# Reading a minibinder's interface with a globin, step by step

The target is a globin domain-containing protein from Spirosomataceae: MDARQILIIKHSWSYILLQSGQMEQMSALFYKTLFLDFPALKTLFHNDLAAQTRKFTDMMTFLVAHLQFPDELEGEMRALAQRHVAYGVHAVDYDLVGSVLLKTLARLLSERWTLELQTAWQTLYQTLSNAMQYNARQIL

The starting design is an 87-residue minibinder: MDEFFKEKLRYILEALKDGKLSEDNFARYLFLLIYVNYPGIDEEEFEEFAEVFLEIAEELGIDDDKVKEYFEKAKEYFEEMAEARFI

Predicted structure:
């Protein structure tokens, strides 16, 4: 990812954070869309929306904050992968989650969801997914 | 601190003043805003941010004691984020 891509990702995430109630709306839309499109994943997530919204927000904020700090990101990616292997998450599940995340961002950002921003978020998610799958394989 | 980030701080303070954010959510969103843009912030930088934050709050007529309280909560969230792990 280049510096321009990192900047526009941080700006888009800051925009969502600044909109009153947007984080709760994003989390609710993300999980609703995920379970509507992929009902089998429901068993991997808890039903407490407030707690799940906090975890989702914290994780996304950490990832976005550390885009230019690969050592911090790598350590957290390893820990995250370990937890998701224990949950029973498979490689194909990361692709499903990624598609739902991008759909959710597109809906919330609306006219701000440019091709450039979409490309940046797709690159971020692919990097995350690759790191998660790599670290999951090292455990197995 | 650049002018773009000062505008973001002003926005969240205006939301608090207008009742668009609860006090609990304000401290958390303040933390998240700082964290996403300055994840490596140290104690001296935090103090500098607090000074700018209070200047903006004064301009908006917001009670300084409340703002200081929420900024201290934001510092606590930084410590929690370093220890907390996600989904």
């Amino acid at each position: 990812m280049d510096a321009r891509q990192i900047l526009i990702i941080k700006h888009s995430w800051s925009y969502i954070l600044l909109q009153s109630g947007q984080m709760e709306q994003m989390s609710a839309l993300f999980y609703k869309t995920l379970f509507l499109d992929f009902p089998a994943l429901k068993t991997l997530f808890h039903n407490d929306l407030a707690a799940q919204t906090r975890k989702f927000t914290d994780m996304m904020t950490f990832l976005v904050a550390h885009l230019q700090f690969p050592d911090e990101l790598e350590g957290e990616m390893r820990a995250l992968a370990q937890r998701h292997v224990a949950y029973g998450v498979h490689a194909v599940d990361y692709d499903l989650v990624g598609s739902v995340l991008l759909k959710t961002l597109a809906r919330l950002l609306s006219e701000r969801w440019t091709l450039e921003l979409q490309t940046a978020w797709q690159t971020l998610y692919q990097t995350l997914s690759n790191a998660m799958q790599y670290n999951a394989r090292q455990i197995l | 601190m650049d002018e773009f980030f000062k505008e973001k701080l002003r926005y969240i303070l205006e939301a608090l003043k207008d009742g668009k954010l609860s006090e609990d959510n304000f401290a958390r969103y303040l933390f998240l805003l700082i964290y996403v843009n300055y994840p490596g912030i140290d104690e001296e930088e935090f103090e500098e941010f607090a000074e700018v934050f209070l200047e903006i709050a004064e301009e908006l007529g917001i009670d300084d004691d409340k703002v200081k309280e929420y900024f201290e909560k934001a510092k606590e969230y930084f410590e929690e984020m370093a220890e907390a792990r996600f989904i």

The site is mostly helical. One stretch of the target runs from Lys10 to Leu18, and another from Arg54 to His66, with Arg83 nearby. Every change below is made in the binder. Structures and outcomes alike come from computation, not from an assay.

## Step 1: Tyr35 to Ile

Q: Would changing Tyr35 to Ile make the design bind better or worse?

A: Worse, by prediction. In binder helix 2, Tyr35 lies against the target's Phe62, Ala65 and His66. A short, branched side chain may not span that patch, but the variant cannot be placed reliably, so this is a guess.

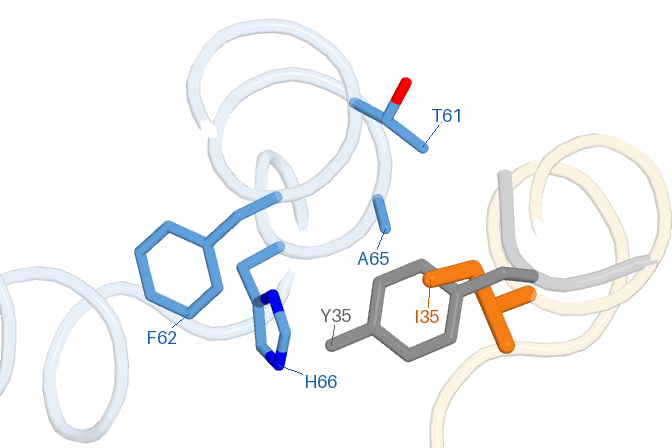
Tyr35 to Ile near Phe62, Ala65 and His66, with the old side chain gray, the new one orange and target residues blue. Here and below, any dashes link polar atoms that lie close in one sampled model; a bond that most other predictions lack is treated as absent in the text.

## Step 2: Arg85 to His

Q: How would Arg85 to His alter the interaction?

A: It is predicted to strengthen it, and becomes the running best. In a binder loop, Arg85 grazes the target's Arg83, while His85 has no lasting contact. Removing a positive charge beside another may help. Binder Ile87 also gains the target's Phe45.

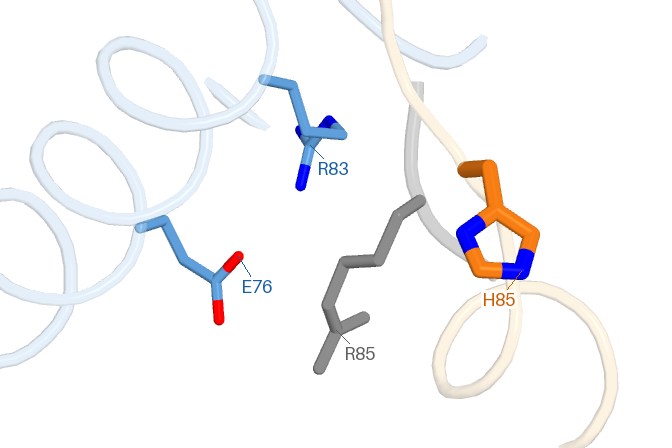
Arg85 to His near the target's Glu76 and Arg83.

## Step 3: Tyr11 to Glu

Q: Does Tyr11 to Glu leave the target more firmly bound?

A: Yes, much more firmly in the model, and the change is kept. In binder helix 1, Tyr11 rests on the target's Leu18, which Glu11 only brushes. Binder Tyr29, Leu33 and Val36 gain the target's Leu17, Ser14 and Trp13, respectively, though helix 2 loses contacts with target Thr57 and Thr61. Perhaps the ring hindered seating.

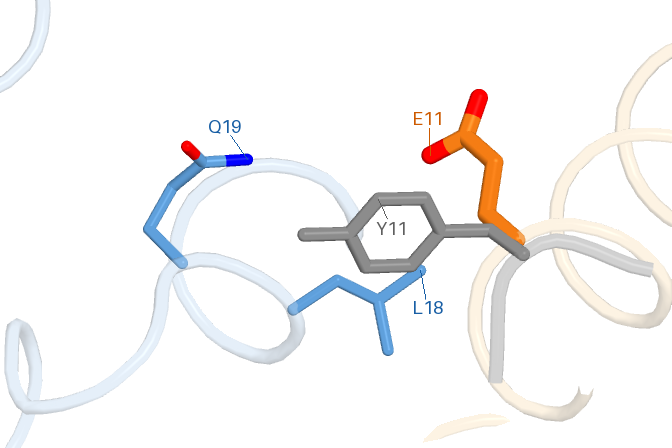
Tyr11 to Glu near the target's Leu18 and Gln19.

## Step 4: Tyr35 to Phe

Q: How does Tyr35 to Phe affect affinity?

A: It probably lowers predicted affinity. Phe35 meets the same target residues, Phe62, Ala65 and His66, so contacts don't explain the loss. Tyrosine's hydroxyl, which Ile also lacks, seems to matter.

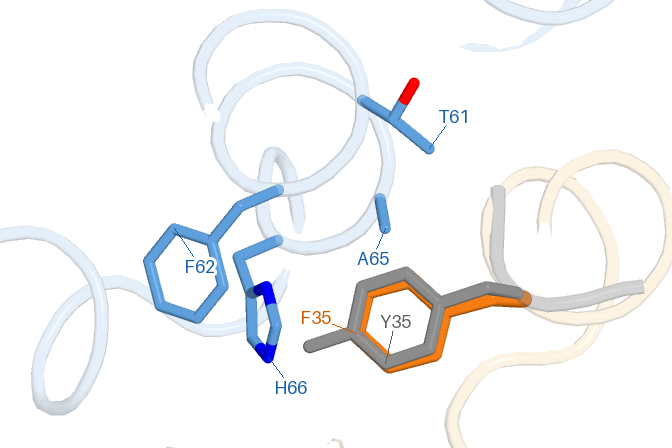
Tyr35 to Phe near the target's Phe62, Ala65 and His66.

## Step 5: Val36 to Thr

Q: Would Val36 to Thr bind better or worse than the running best?

A: Neither; the prediction is about the same, and Val stays for now. This helix 2 position keeps its backbone hydrogen bond to the target's Lys10 and its contact with Trp13, trading Thr61 and Val64 for packing against Lys10. Threonine's similar shape may explain the tolerance.

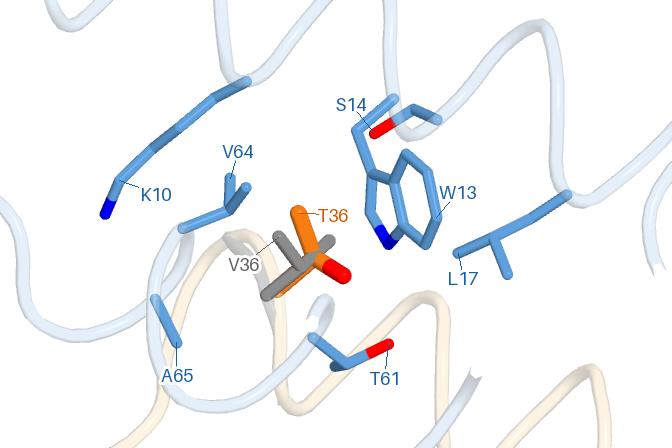
Val36 to Thr near the target's Lys10, Trp13, Thr61 and Val64.

## Step 6: Asn25 to Asp

Q: What would Asn25 to Asp do to the interaction?

A: It is expected to weaken it. Neither side chain holds a target contact, but binder Arg28 loses its salt bridge to the target's Asp58. The new negative charge in helix 2 may compete for that arginine.

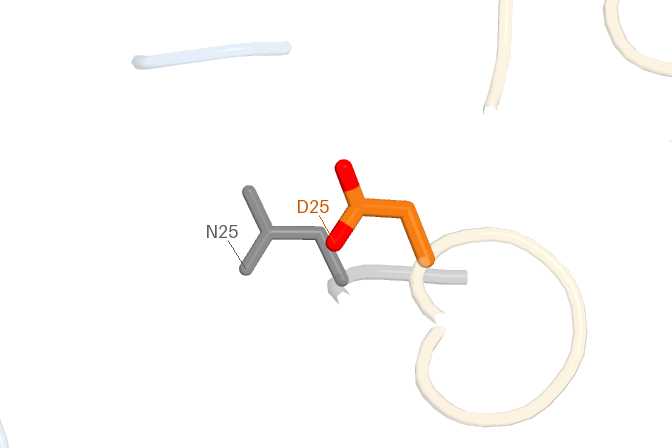
Asn25 to Asp, with no target residue close enough to draw.

## Step 7: Lys8 to Met, Asp18 to Ser, Val36 to Thr

Q: Do these changes together hold the target more firmly?

A: Yes, in the prediction, and all three carry forward. In helix 1, Lys8 meets only the target's Leu18, whereas flexible, nonpolar Met8 also reaches Ser14 and Tyr15. Binder position 18 stays off the interface, and Thr36 behaves as in step 5, where it was neutral alone. Met8 is a plausible contributor but is never tested separately.

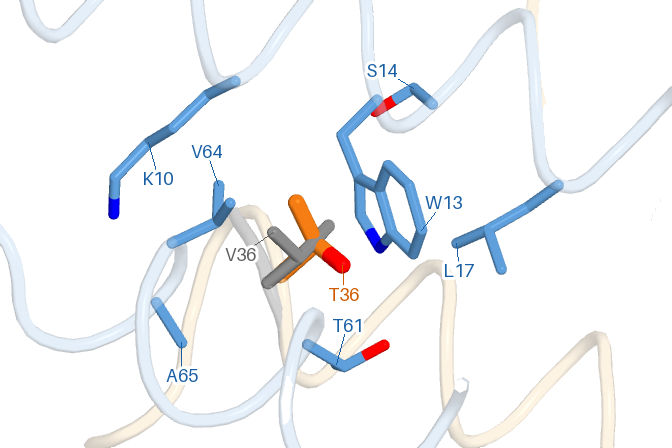
Val36 to Thr near the target's Lys10, Trp13 and Val64.

## Step 8: Tyr77 to Lys, Met81 to Ile, Phe86 to Leu

Q: How does this trio affect affinity?

A: Computed affinity falls. In binder helix 4, position 77 loses a faint contact with the target's Arg54, and position 81 leaves Asp58. The loop's Phe86 touches target Asp58, Met59, Phe62 and Glu76 and forms a backbone hydrogen bond to Arg83; Leu86 keeps only Asp58. Lost coverage is a likely cause, though no single change can be blamed.

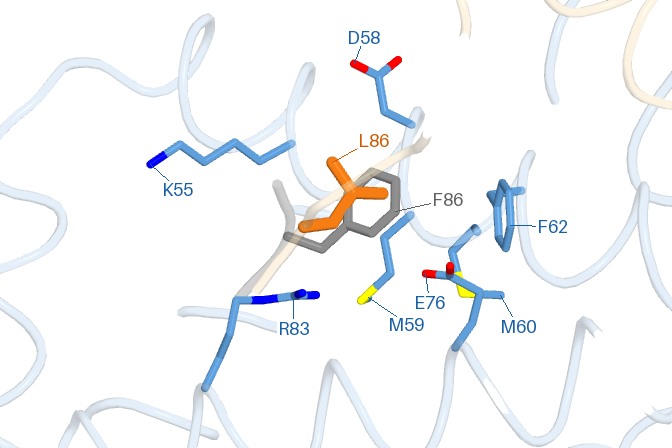
Phe86 to Leu near the target's Asp58, Met59, Phe62, Glu76 and Arg83.

## Step 9: Tyr29 to His

Q: Would Tyr29 to His bind better or worse?

A: About the same, by prediction, so Tyr stays. In helix 2, packing against the target's Leu17 gives way to a hydrogen bond with that residue's backbone, apparently an even trade.

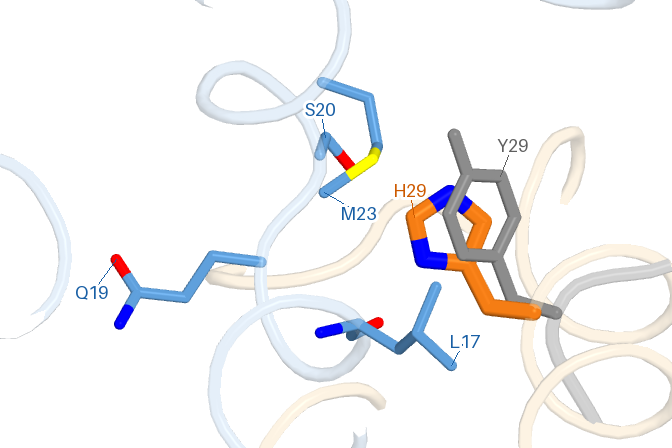
Tyr29 to His near the target's Leu17, Ser20 and Met23.

## Step 10: Ile12 to Lys

Q: How would Ile12 to Lys alter the interaction?

A: It would weaken it greatly, the model says. In helix 1, Ile12 sits against the target's Leu18. Lys12 keeps that contact and adds hydrogen bonds to the backbone of target Leu17 and Leu18. These may not repay the cost of putting a charge in nonpolar surroundings.

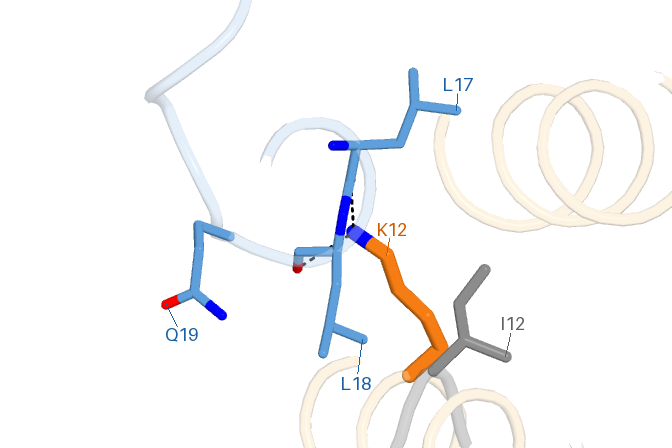
Ile12 to Lys near the target's Leu17 and Leu18.

## Step 11: Leu32 to Phe, Pro39 to Val, Phe86 to Tyr

Q: Is the target more firmly bound after these changes?

A: No, far less firmly in the prediction, and the binder shifts. In helix 2, Leu32 spans the target's Leu17, Thr57 and Thr61; bulkier Phe32 keeps only Leu17. Loop position 39 leaves target Ala65 to skim His66 and Phe69, and Tyr86 loses its hold. Their separate effects are unknown.

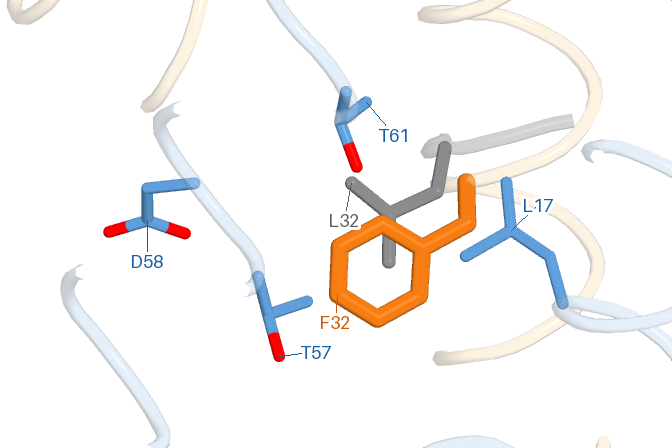
Leu32 to Phe near the target's Leu17, Thr57 and Thr61.

## Step 12: Lys20 to Ser, Arg28 to His, Tyr29 to Phe

Q: What does this combination do to affinity?

A: It probably leaves predicted affinity unchanged, and is not kept. Binder loop position 20 still just grazes the target's Ser20, and Phe29 retains target Leu17. His28 replaces the salt bridge to target Asp58 with a hydrogen bond, but also removes a positive charge beside Arg54. These effects may cancel.

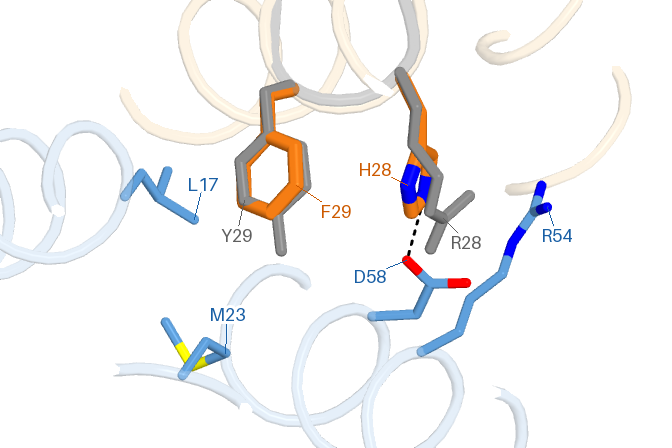
Arg28 to His and Tyr29 to Phe near the target's Leu17, Arg54 and Asp58.

## Step 13: Tyr35 to Phe, Pro39 to Asn, Phe86 to Tyr

Q: Would this variant bind better or worse than the running best?

A: Far worse, as modelled. Asn39 adds hydrogen bonds to the target's His66 and Ala65 backbone, but Phe35, already unfavorable alone, loses target Thr61. Tyr86 again has no lasting contact. Its hydroxyl may not suit the patch, though that change is never isolated.

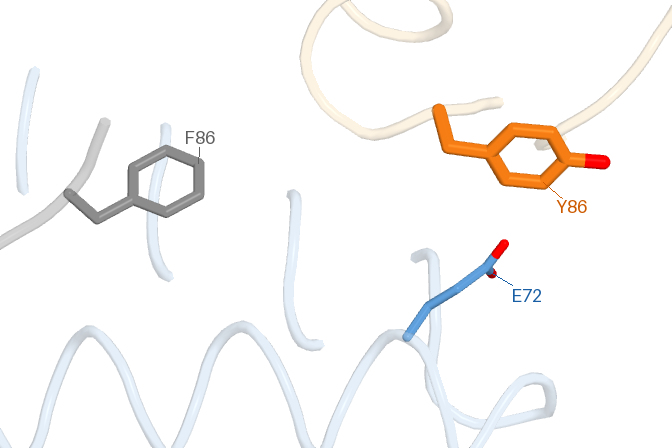
Phe86 to Tyr near the target's Glu72, with the old binder laid onto the new pose.

## Step 14: Phe4 to Trp

Q: How would Phe4 to Trp alter the interaction?

A: Little change is predicted, so Phe stays. In helix 1, Trp4 keeps the target's His11 and Ser14 but loses Tyr15. There seems to be room for a larger ring, without reward.

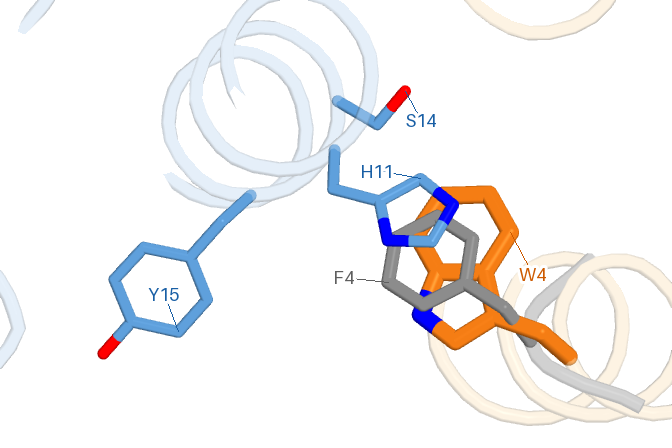
Phe4 to Trp near the target's His11, Ser14 and Tyr15.

## Step 15: Glu11 to Phe

Q: Does Glu11 to Phe hold the target more firmly?

A: No, less firmly, by computation. Both residues now touch the target's Leu18, but with Phe11, binder Phe4 and Met8 lose target Tyr15, and Met8 also loses Ser14. As with tyrosine, a ring here seems to disturb neighboring contacts.

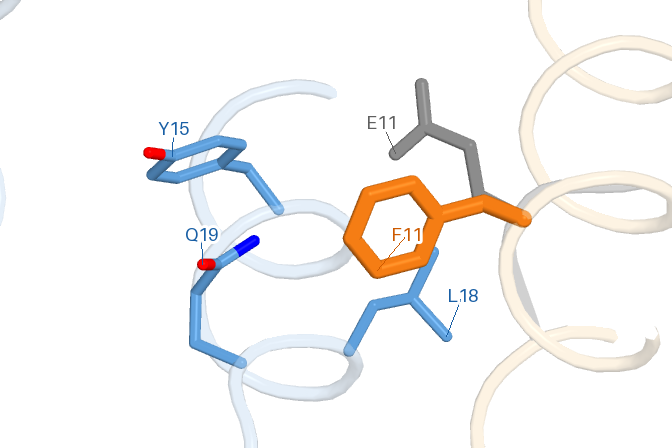
Glu11 to Phe near the target's Tyr15, Leu18 and Gln19.

## Step 16: Leu33 to Lys

Q: How does Leu33 to Lys affect affinity?

A: Predicted affinity drops sharply. In helix 2, Leu33 lies against the target's Ser14, which Lys33 scarcely reaches. The binder moves, and its Phe4 loses target His11, Ser14 and Tyr15. A charge probably disrupts the nonpolar packing here.

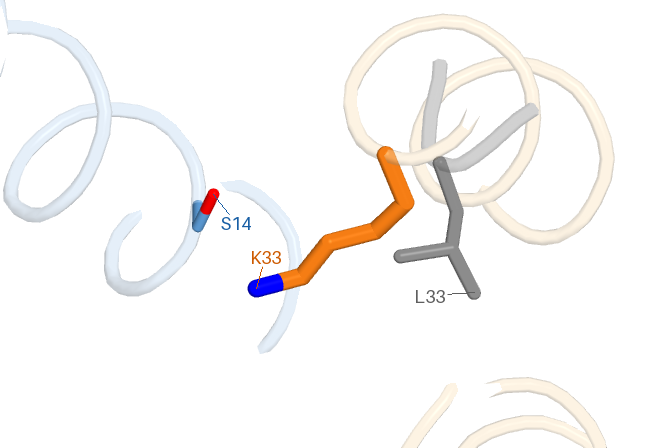
Leu33 to Lys near the target's Ser14, with the old binder laid onto the new pose.

## What this target wants

The overall best comes from step 7, with a confidently modelled interface and far better predicted binding than the start. It carries Lys8 to Met, Tyr11 to Glu, Asp18 to Ser, Val36 to Thr and Arg85 to His.

Its sequence is: MDEFFKEMLREILEALKSGKLSEDNFARYLFLLIYTNYPGIDEEEFEEFAEVFLEIAEELGIDDDKVKEYFEKAKEYFEEMAEAHFI

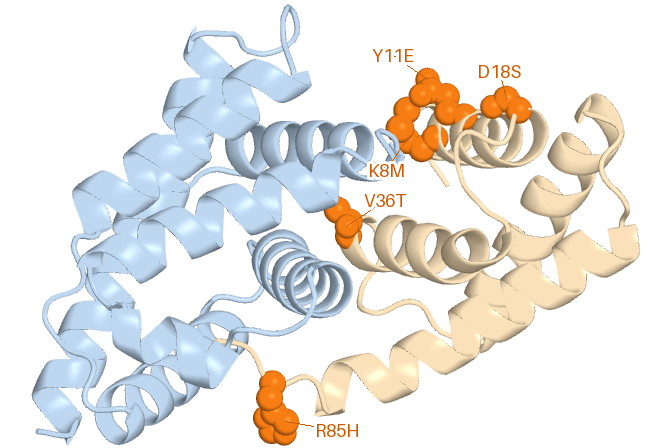
The final complex, target pale blue and binder pale orange, with side chains that differ from the start as orange spheres.

The predictions favor nonpolar binder residues along the target's His11 to Leu18 stretch: Phe or Trp at 4, Ile at 12, Leu at 33 and probably Met at 8. They favor Tyr35 against the target's Phe62, Ala65 and His66. Combined changes suggest keeping binder Leu32 against target Leu17 and Thr61, and binder Phe86 against target Met59 and Phe62. Binder position 28 seems to suit a polar partner for target Asp58, while 29 accepts several rings and 36 takes Val or Thr.

In the binder, the predictions argue against Lys at 12 or 33, Asp at 25, Arg rather than His at 85, and Tyr or Phe rather than Glu at 11. They also disfavor replacing Tyr35, even with Phe.